User: What surface of the target does this nanobody cover? The target is an archaeal DUF59 domain-containing protein.

Target sequence: MNKQEILRILEKIYDPEHPVSVVEMGIVEEDDIEIGEKVRVRFKPTSPFCPMGALIGVVIKYGLEKALNQEVDVEVKPGTHVNESMVNSMMKDRKRYEEIINRLISSGQMERFVKL

Starting nanobody: EVQLVESGGGVVQPGGSLRLSCAASGFIISESPMYWYRQAAGIERELIASIAPNGFTYYVDSVKGRFTISRDNSENTMYLQMNSLRAEDTGLYYCAKRDPTFDINSPDIISWTHVWGQGTLVTVSS

The two are predicted to dock like this:
């Protein structure tokens, strides 16, 4: 597994506010992908004040974990969002994360953002 | 109060150009995603272009290469430069701002609210 495989998956994950992938928008770049024992991806919201910052993170994590069939760490690129600590804490809370993705799937909204 | 006011529409011949303006008040335009929509008679509004706070721009295929979205942050104003106009570009043009809410405790976990201007009419005819 290499960064190009991860980028190809990310090209099918879309920004909630624009009909464009997170790669094309510059939300995730190649250098934001780290491959070790576990894959880690950092993302940069389009604004430090973006109200959708947590949603973007959840959508990226869900799309990657579904495509790779393994756990992936997703976090805000340090210094790029005013609520970085809160968003990252939510991403690490397994129960809250799973509740959010289940709600997005059942409402039909997740299929708008993740088109694997 | 958030307000958007479009201007710059008019009558133009095919192949001509127009520049639309969207003057914003009540918020800082560079901190919000901003959108241009178009509505032809009898059809629902369609997104044609957008600009993200980080400066990324998106265009639908039918206008790509002919239209350019931009903003002037000192004037708190967004623009749509329309070149090589065609008859099918005729319609009412709206700028828009969205105010989404994200609440895991609500039945609709994501809620979208639009703020629209009143629109400016573009007519392309010979």
């Amino acid at each position: 597994m290499n960064k190009q495989e991860i980028l190809r998956i990310l090209e099918k994950i879309y920004d909630p506010e624009h009909p464009v992938s997170v790669v094309e928008m510059g939300i995730v770049e190649e250098d934001d992908i780290e491959i070790g024992e576990k894959v880690r991806v950092r993302f940069k919201p389009t604004s430090p004040f973006c109200p959708m910052g947590a949603l973007i993170g959840v959508v990226i994590k869900y799309g990657l974990e579904k495509a790779l069939n393994q756990e992936v760490d997703v976090e805000v690129k340090p210094g790029t969002h005013v609520n970085e600590s809160m968003v990252n804490s939510m991403m690490k809370d397994r129960k809250r994360y799973e509740e959010i993705i289940n709600r997005l799937i059942s409402s039909g909204q997740m299929e708008r953002f993740v088109k694997l | 109060e958030v307000q958007l006011v479009e201007s710059g529409g008019g009558v133009v011949q095919p192949g001509g150009s127009l520049r639309l303006s969207c003057a914003a008040s009540g918020f800082i335009i560079s901190e919000s995603p901003m959108y241009w929509y178009r509505q032809a008679a009898g059809i629902e509004r369609e997104l044609i272009a957008s600009i993200a706070p980080n400066g990324f721009t998106y265009y639908v295929d039918s206008v790509k290469g002919r239209f350019t979205i931009s903003r002037d942050n000192s004037e708190n104003t967004m623009y749509l430069q329309m070149n090589s106009l065609r008859a099918e570009d005729t319609g009412l043009y709206y700028c828009a701002k969205r105010d989404p809410t994200f609440d895991i405790n609500s039945p609709d976990i994501i809620s979208w609210t639009h703020v629209w201007g009143q629109g400016t009419l573009v007519t392309v005819s010979s």

Expert: It covers a group of loops and a neighbouring helical patch. The target loops around E17, H18 and T46 meet mainly CDR1 and CDR2, while CDR3 lies across the largely hydrophobic surface around target L55, I100, L104 and F113. Numbering is sequential along each chain and follows no antibody scheme. All the structures and binding outcomes here come from computation rather than experiment.

User: What does the binder mutation Y35H do?

Expert: Predicted binding is far weaker. In CDR1, Y35 hydrogen-bonds to the backbone of target E17. The shorter histidine may be unable to reach that far, but the variant cannot be placed reliably on the target, so its contacts are unknown.

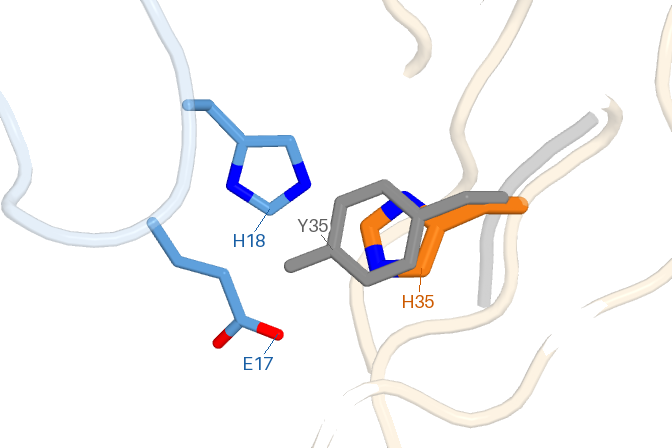
Y35H beside target E17 and H18, with the old side chain gray, the new one orange and target residues blue. Throughout, dashed lines are the polar contacts of just the one model drawn; a bond that most other predictions lack is treated as absent in the text.

User: What about P100A in CDR3?

Expert: Predicted affinity is essentially unchanged. Alanine rests against target M52 just as proline does, which suggests that this contact does not need the ring. The starting design remains the running best.

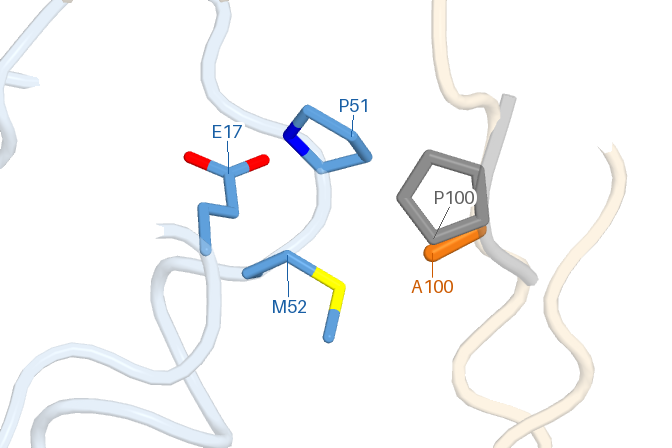
P100A with target E17, P51 and M52.

User: How does Y58L in CDR2 fare?

Expert: This variant has lower predicted affinity. Both tyrosine and leucine lie against target P19 and V20, so the contacts alone do not explain the drop. A flat aromatic ring may fit that loop better than a branched side chain.

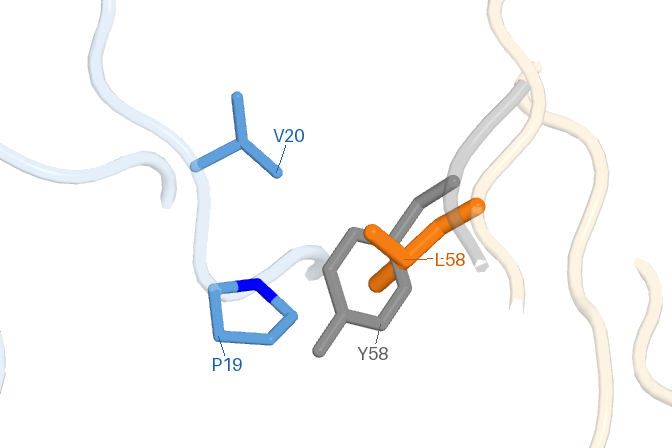
Y58L next to target P19 and V20.

User: And F102W in CDR3?

Expert: Predicted binding stays about level, so the mutation is not kept. Tryptophan retains phenylalanine's contacts with target A54 and L55 and adds target I100. Meanwhile, binder I109 loses target I100 and binder I110 loses target L104, so the larger ring seems to gain at its neighbours' expense.

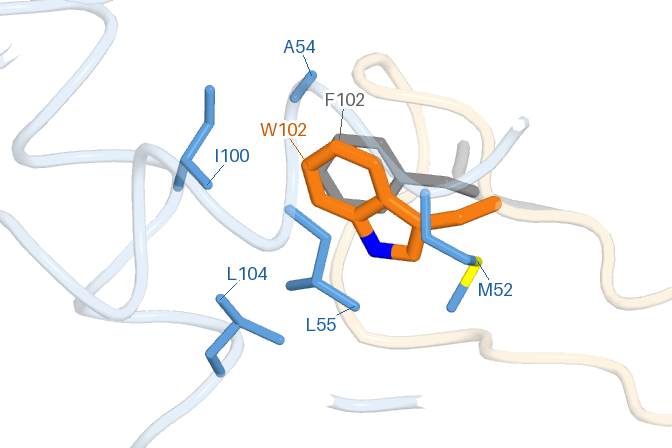
F102W among target M52, A54, L55, I100 and L104.

User: What happens with Y58I?

Expert: Binding is predicted to be weaker. Isoleucine keeps target V20 but trades P19 for H18, which binder Y35 now touches too. With leucine also falling short, the missing tyrosine ring or its hydroxyl is a plausible cause.

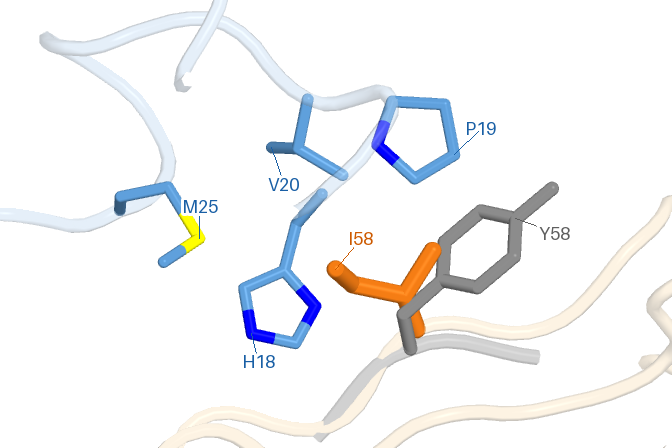
Y58I with target H18, P19, V20 and M25.

User: What does P100S give?

Expert: Predicted affinity is higher, and this variant becomes the running best. Where proline sits against target M52, serine only grazes E17, P51 and M52. The gains are elsewhere: binder Y35 adds a hydrogen bond to target E17, binder R98 forms a salt bridge with it, and binder W112 meets target R112, although binder I109 loses target L104. Since alanine makes no difference, removing proline seems insufficient. Serine's hydroxyl may favor the polar arrangement around the glutamate.

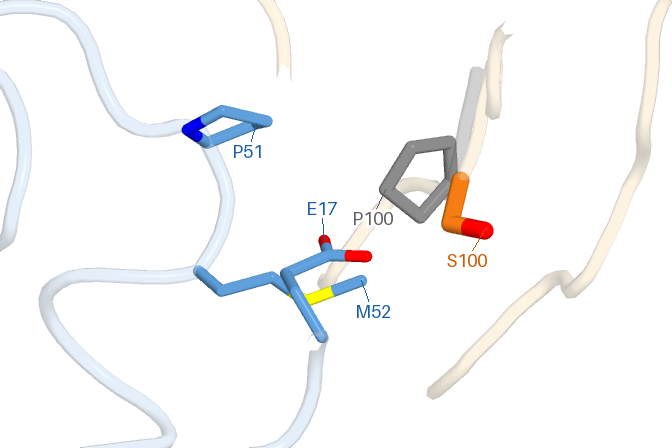
P100S near target E17, P51 and M52.

User: With that serine in place, what is the effect of N54Q in CDR2?

Expert: It weakens predicted binding. Asparagine contacts target T46, and their backbones share a hydrogen bond. Glutamine keeps the contact without the bond, and binder A52 and P53 also lose T46. The extra methylene probably shifts this turn, at a cost that new hydrogen bonds from binder R98 and S100 to target E17 do not repay.

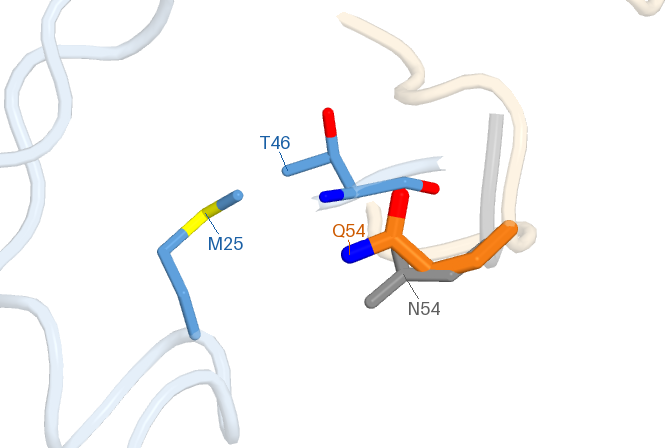
N54Q beside target M25 and T46.

User: How about I104L in the binder's CDR3?

Expert: There is little change in predicted affinity, and isoleucine stays. Leucine preserves the contact with target I100 and the backbone hydrogen bond to target R103. It gives up target R96, and binder W112 loses target R112, apparently at little cost.

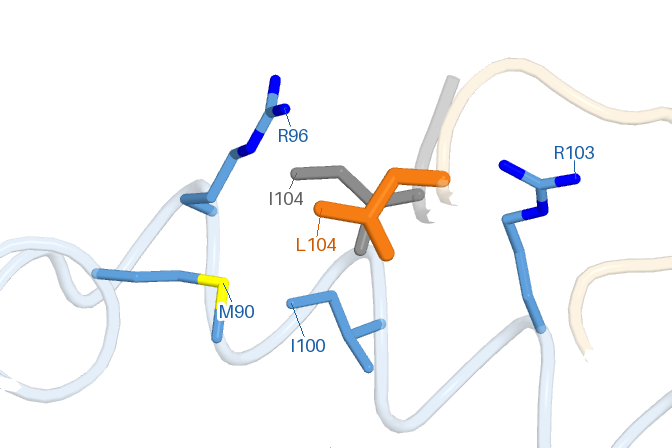
I104L with target M90, R96, I100 and R103.

User: What follows from R98H in CDR3?

Expert: Predicted affinity is lower. In the running best, arginine forms a salt bridge with target E17 and hydrogen-bonds to the backbone of target P16. Histidine merely brushes E17. Being shorter and mostly uncharged, it likely lacks both the reach and the charge that this site favors.

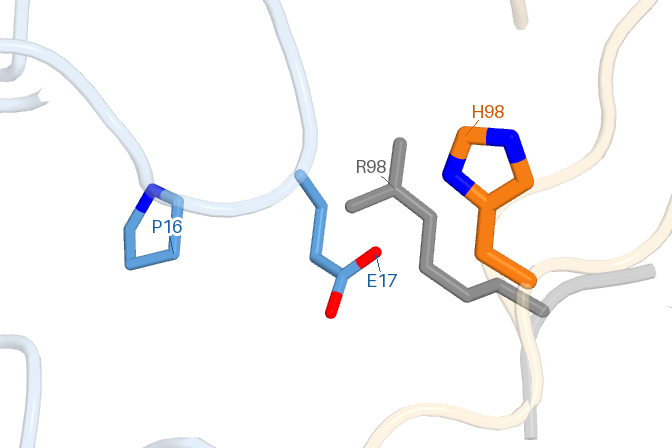
R98H next to target P16 and E17.

User: And F56K in CDR2?

Expert: Predicted binding is stronger, so K56 joins S100 in the running best. Phenylalanine covers target V20, E24 and M25, whereas lysine touches only M25, which leaves the gain unexplained by contacts. A positive charge may suit the nearby acidic E24, though no salt bridge appears.

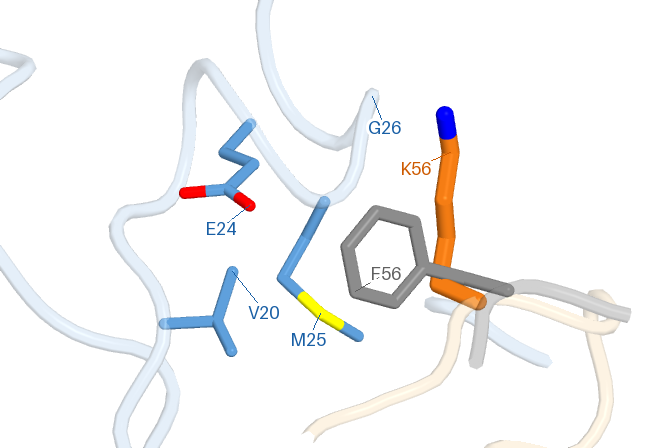
F56K with target V20, E24, M25 and G26.

User: What does A52P do in the same loop?

Expert: The variant is predicted to bind more weakly. Proline keeps alanine's contact with target H18 and adds M25, but target E17 loses a hydrogen bond from binder Y35 and its salt bridge with binder R98. The bulkier, rigid ring may change how the nanobody seats on the target loop.

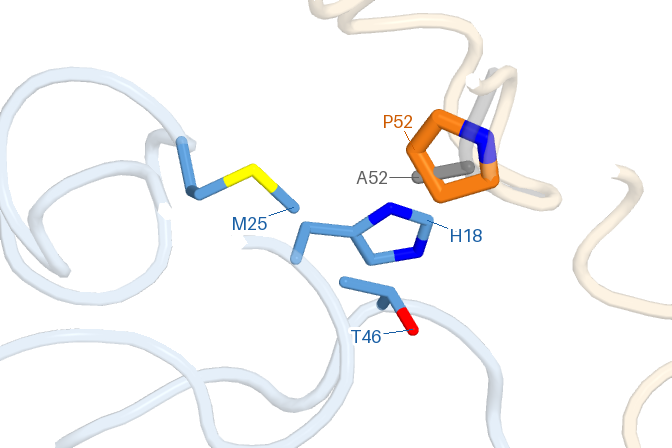
A52P among target H18, M25 and T46.

User: What if the mutation is A52N?

Expert: Predicted affinity is much lower. Asparagine leaves target H18 and lies against M25 and T46, while binder I109 regains target L104. Together with proline, this suggests a space best suited to a small residue. Partly burying an amide with no hydrogen-bond partner could add to the penalty.

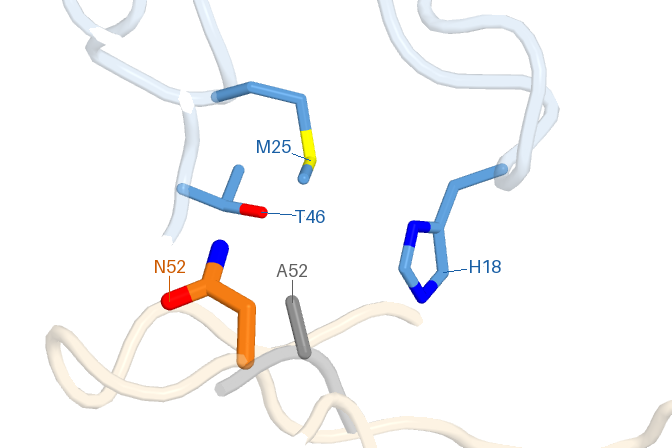
A52N among target H18, M25 and T46.

User: How does the neighbouring P53Y compare with the running best?

Expert: Its predicted binding is weaker. Tyrosine retains proline's contacts with target T46 and S47 and extends to C50. Elsewhere, binder K56 gains target E24 and binder S100 hydrogen-bonds to target E17, but binder P33 loses E17, and binder W112 loses both target R112 and a hydrogen bond to target Q109. The large ring may disturb the fit well beyond its own site.

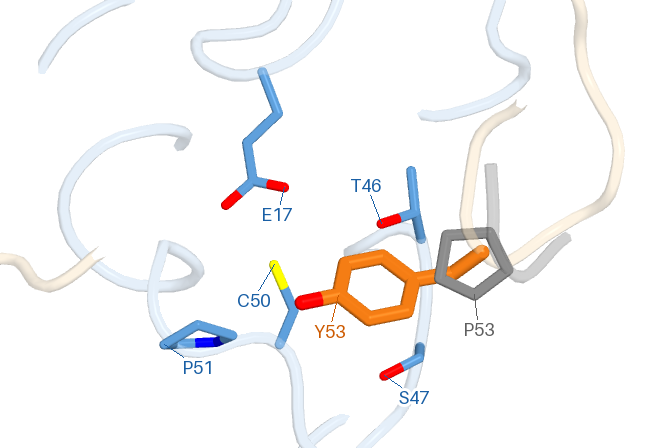
P53Y with target E17, T46, S47, C50 and P51.

User: What comes of I109P in the binder's CDR3?

Expert: Predicted affinity holds roughly steady, and the mutation is not carried forward. Isoleucine touches target I100 and R103, while proline touches R103 and L104. A backbone hydrogen bond to target R103 passes from binder P107 to N105. Binder S100 gains contacts as F102 and W112 each lose some, so the exchanges appear to cancel.

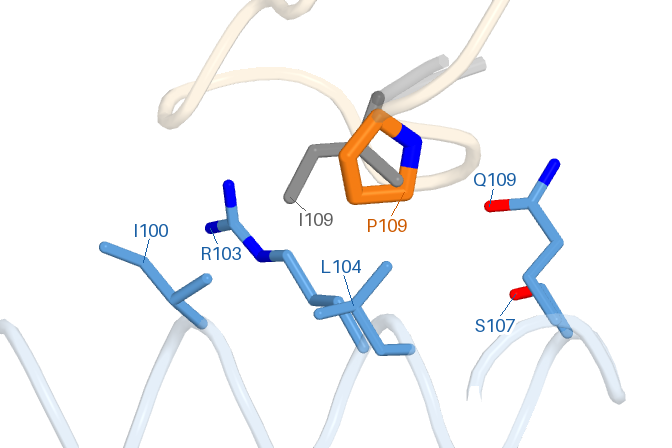
I109P near target I100, R103, L104, S107 and Q109.

User: And Y58M in CDR2?

Expert: Methionine gives lower predicted affinity, despite meeting the same target P19 and V20 as tyrosine. Leucine, isoleucine and now a flexible, unbranched side chain all fall short, suggesting that hydrophobicity alone cannot replace tyrosine here.

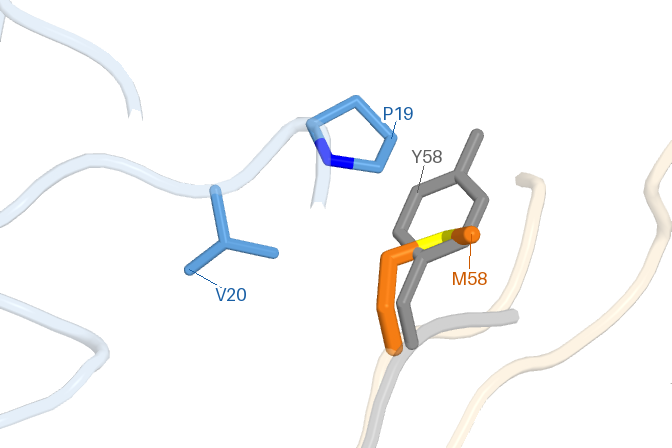
Y58M beside target P19 and V20.

User: What does P33S in CDR1 do?

Expert: It strengthens predicted binding and enters the running best. Proline only leans on target E17. Serine keeps that contact and hydrogen-bonds to both E17 and H18, while binder Y35 gives up a hydrogen bond to E17. A small hydroxyl that can donate and accept seems well matched to this polar pair.

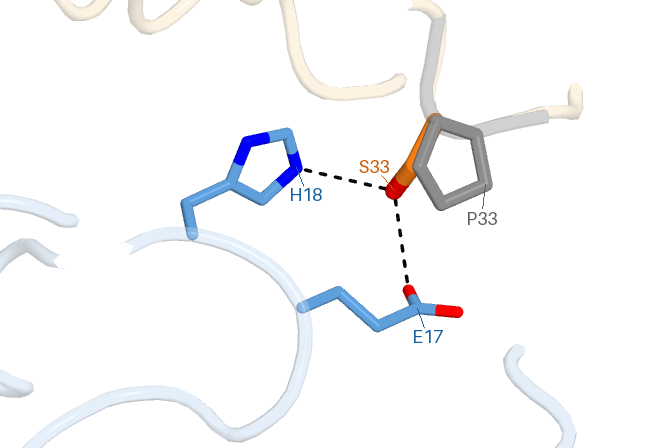
P33S next to target E17 and H18.

User: Which design is best overall?

Expert: The one carrying P33S, F56K and P100S. Its predicted binding is far stronger than the starting design's, and its interface is modelled with confidence.

Final sequence: EVQLVESGGGVVQPGGSLRLSCAASGFIISESSMYWYRQAAGIERELIASIAPNGKTYYVDSVKGRFTISRDNSENTMYLQMNSLRAEDTGLYYCAKRDSTFDINSPDIISWTHVWGQGTLVTVSS

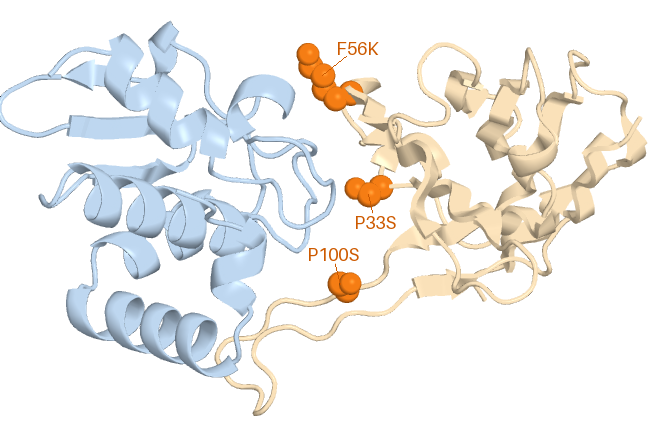
The whole final complex, with the target pale blue, the binder pale orange and side chains that differ from the start as orange spheres.

User: What does this target want from a binder?

Expert: The predictions favor polar partners around target E17 and H18. The binder supplies hydroxyls from S33, Y35 and S50 and a long, positive side chain from R98, with serine preferred nearby at 100. In CDR2, they favor tyrosine at 58 against target P19 and V20, lysine over phenylalanine at 56, and a compact A52, P53 and N54 turn against target T46.

On the helical patch, binder F102, I104, I109, I110 and W112 provide hydrophobic cover, while the CDR3 backbone hydrogen-bonds to target R103. The nonpolar swaps at binder 102, 104 and 109 are tolerated without predicted gain.

The predictions argue against histidine at binder 35 or 98, aliphatic replacements at 58, and larger side chains at 52, 53 or 54.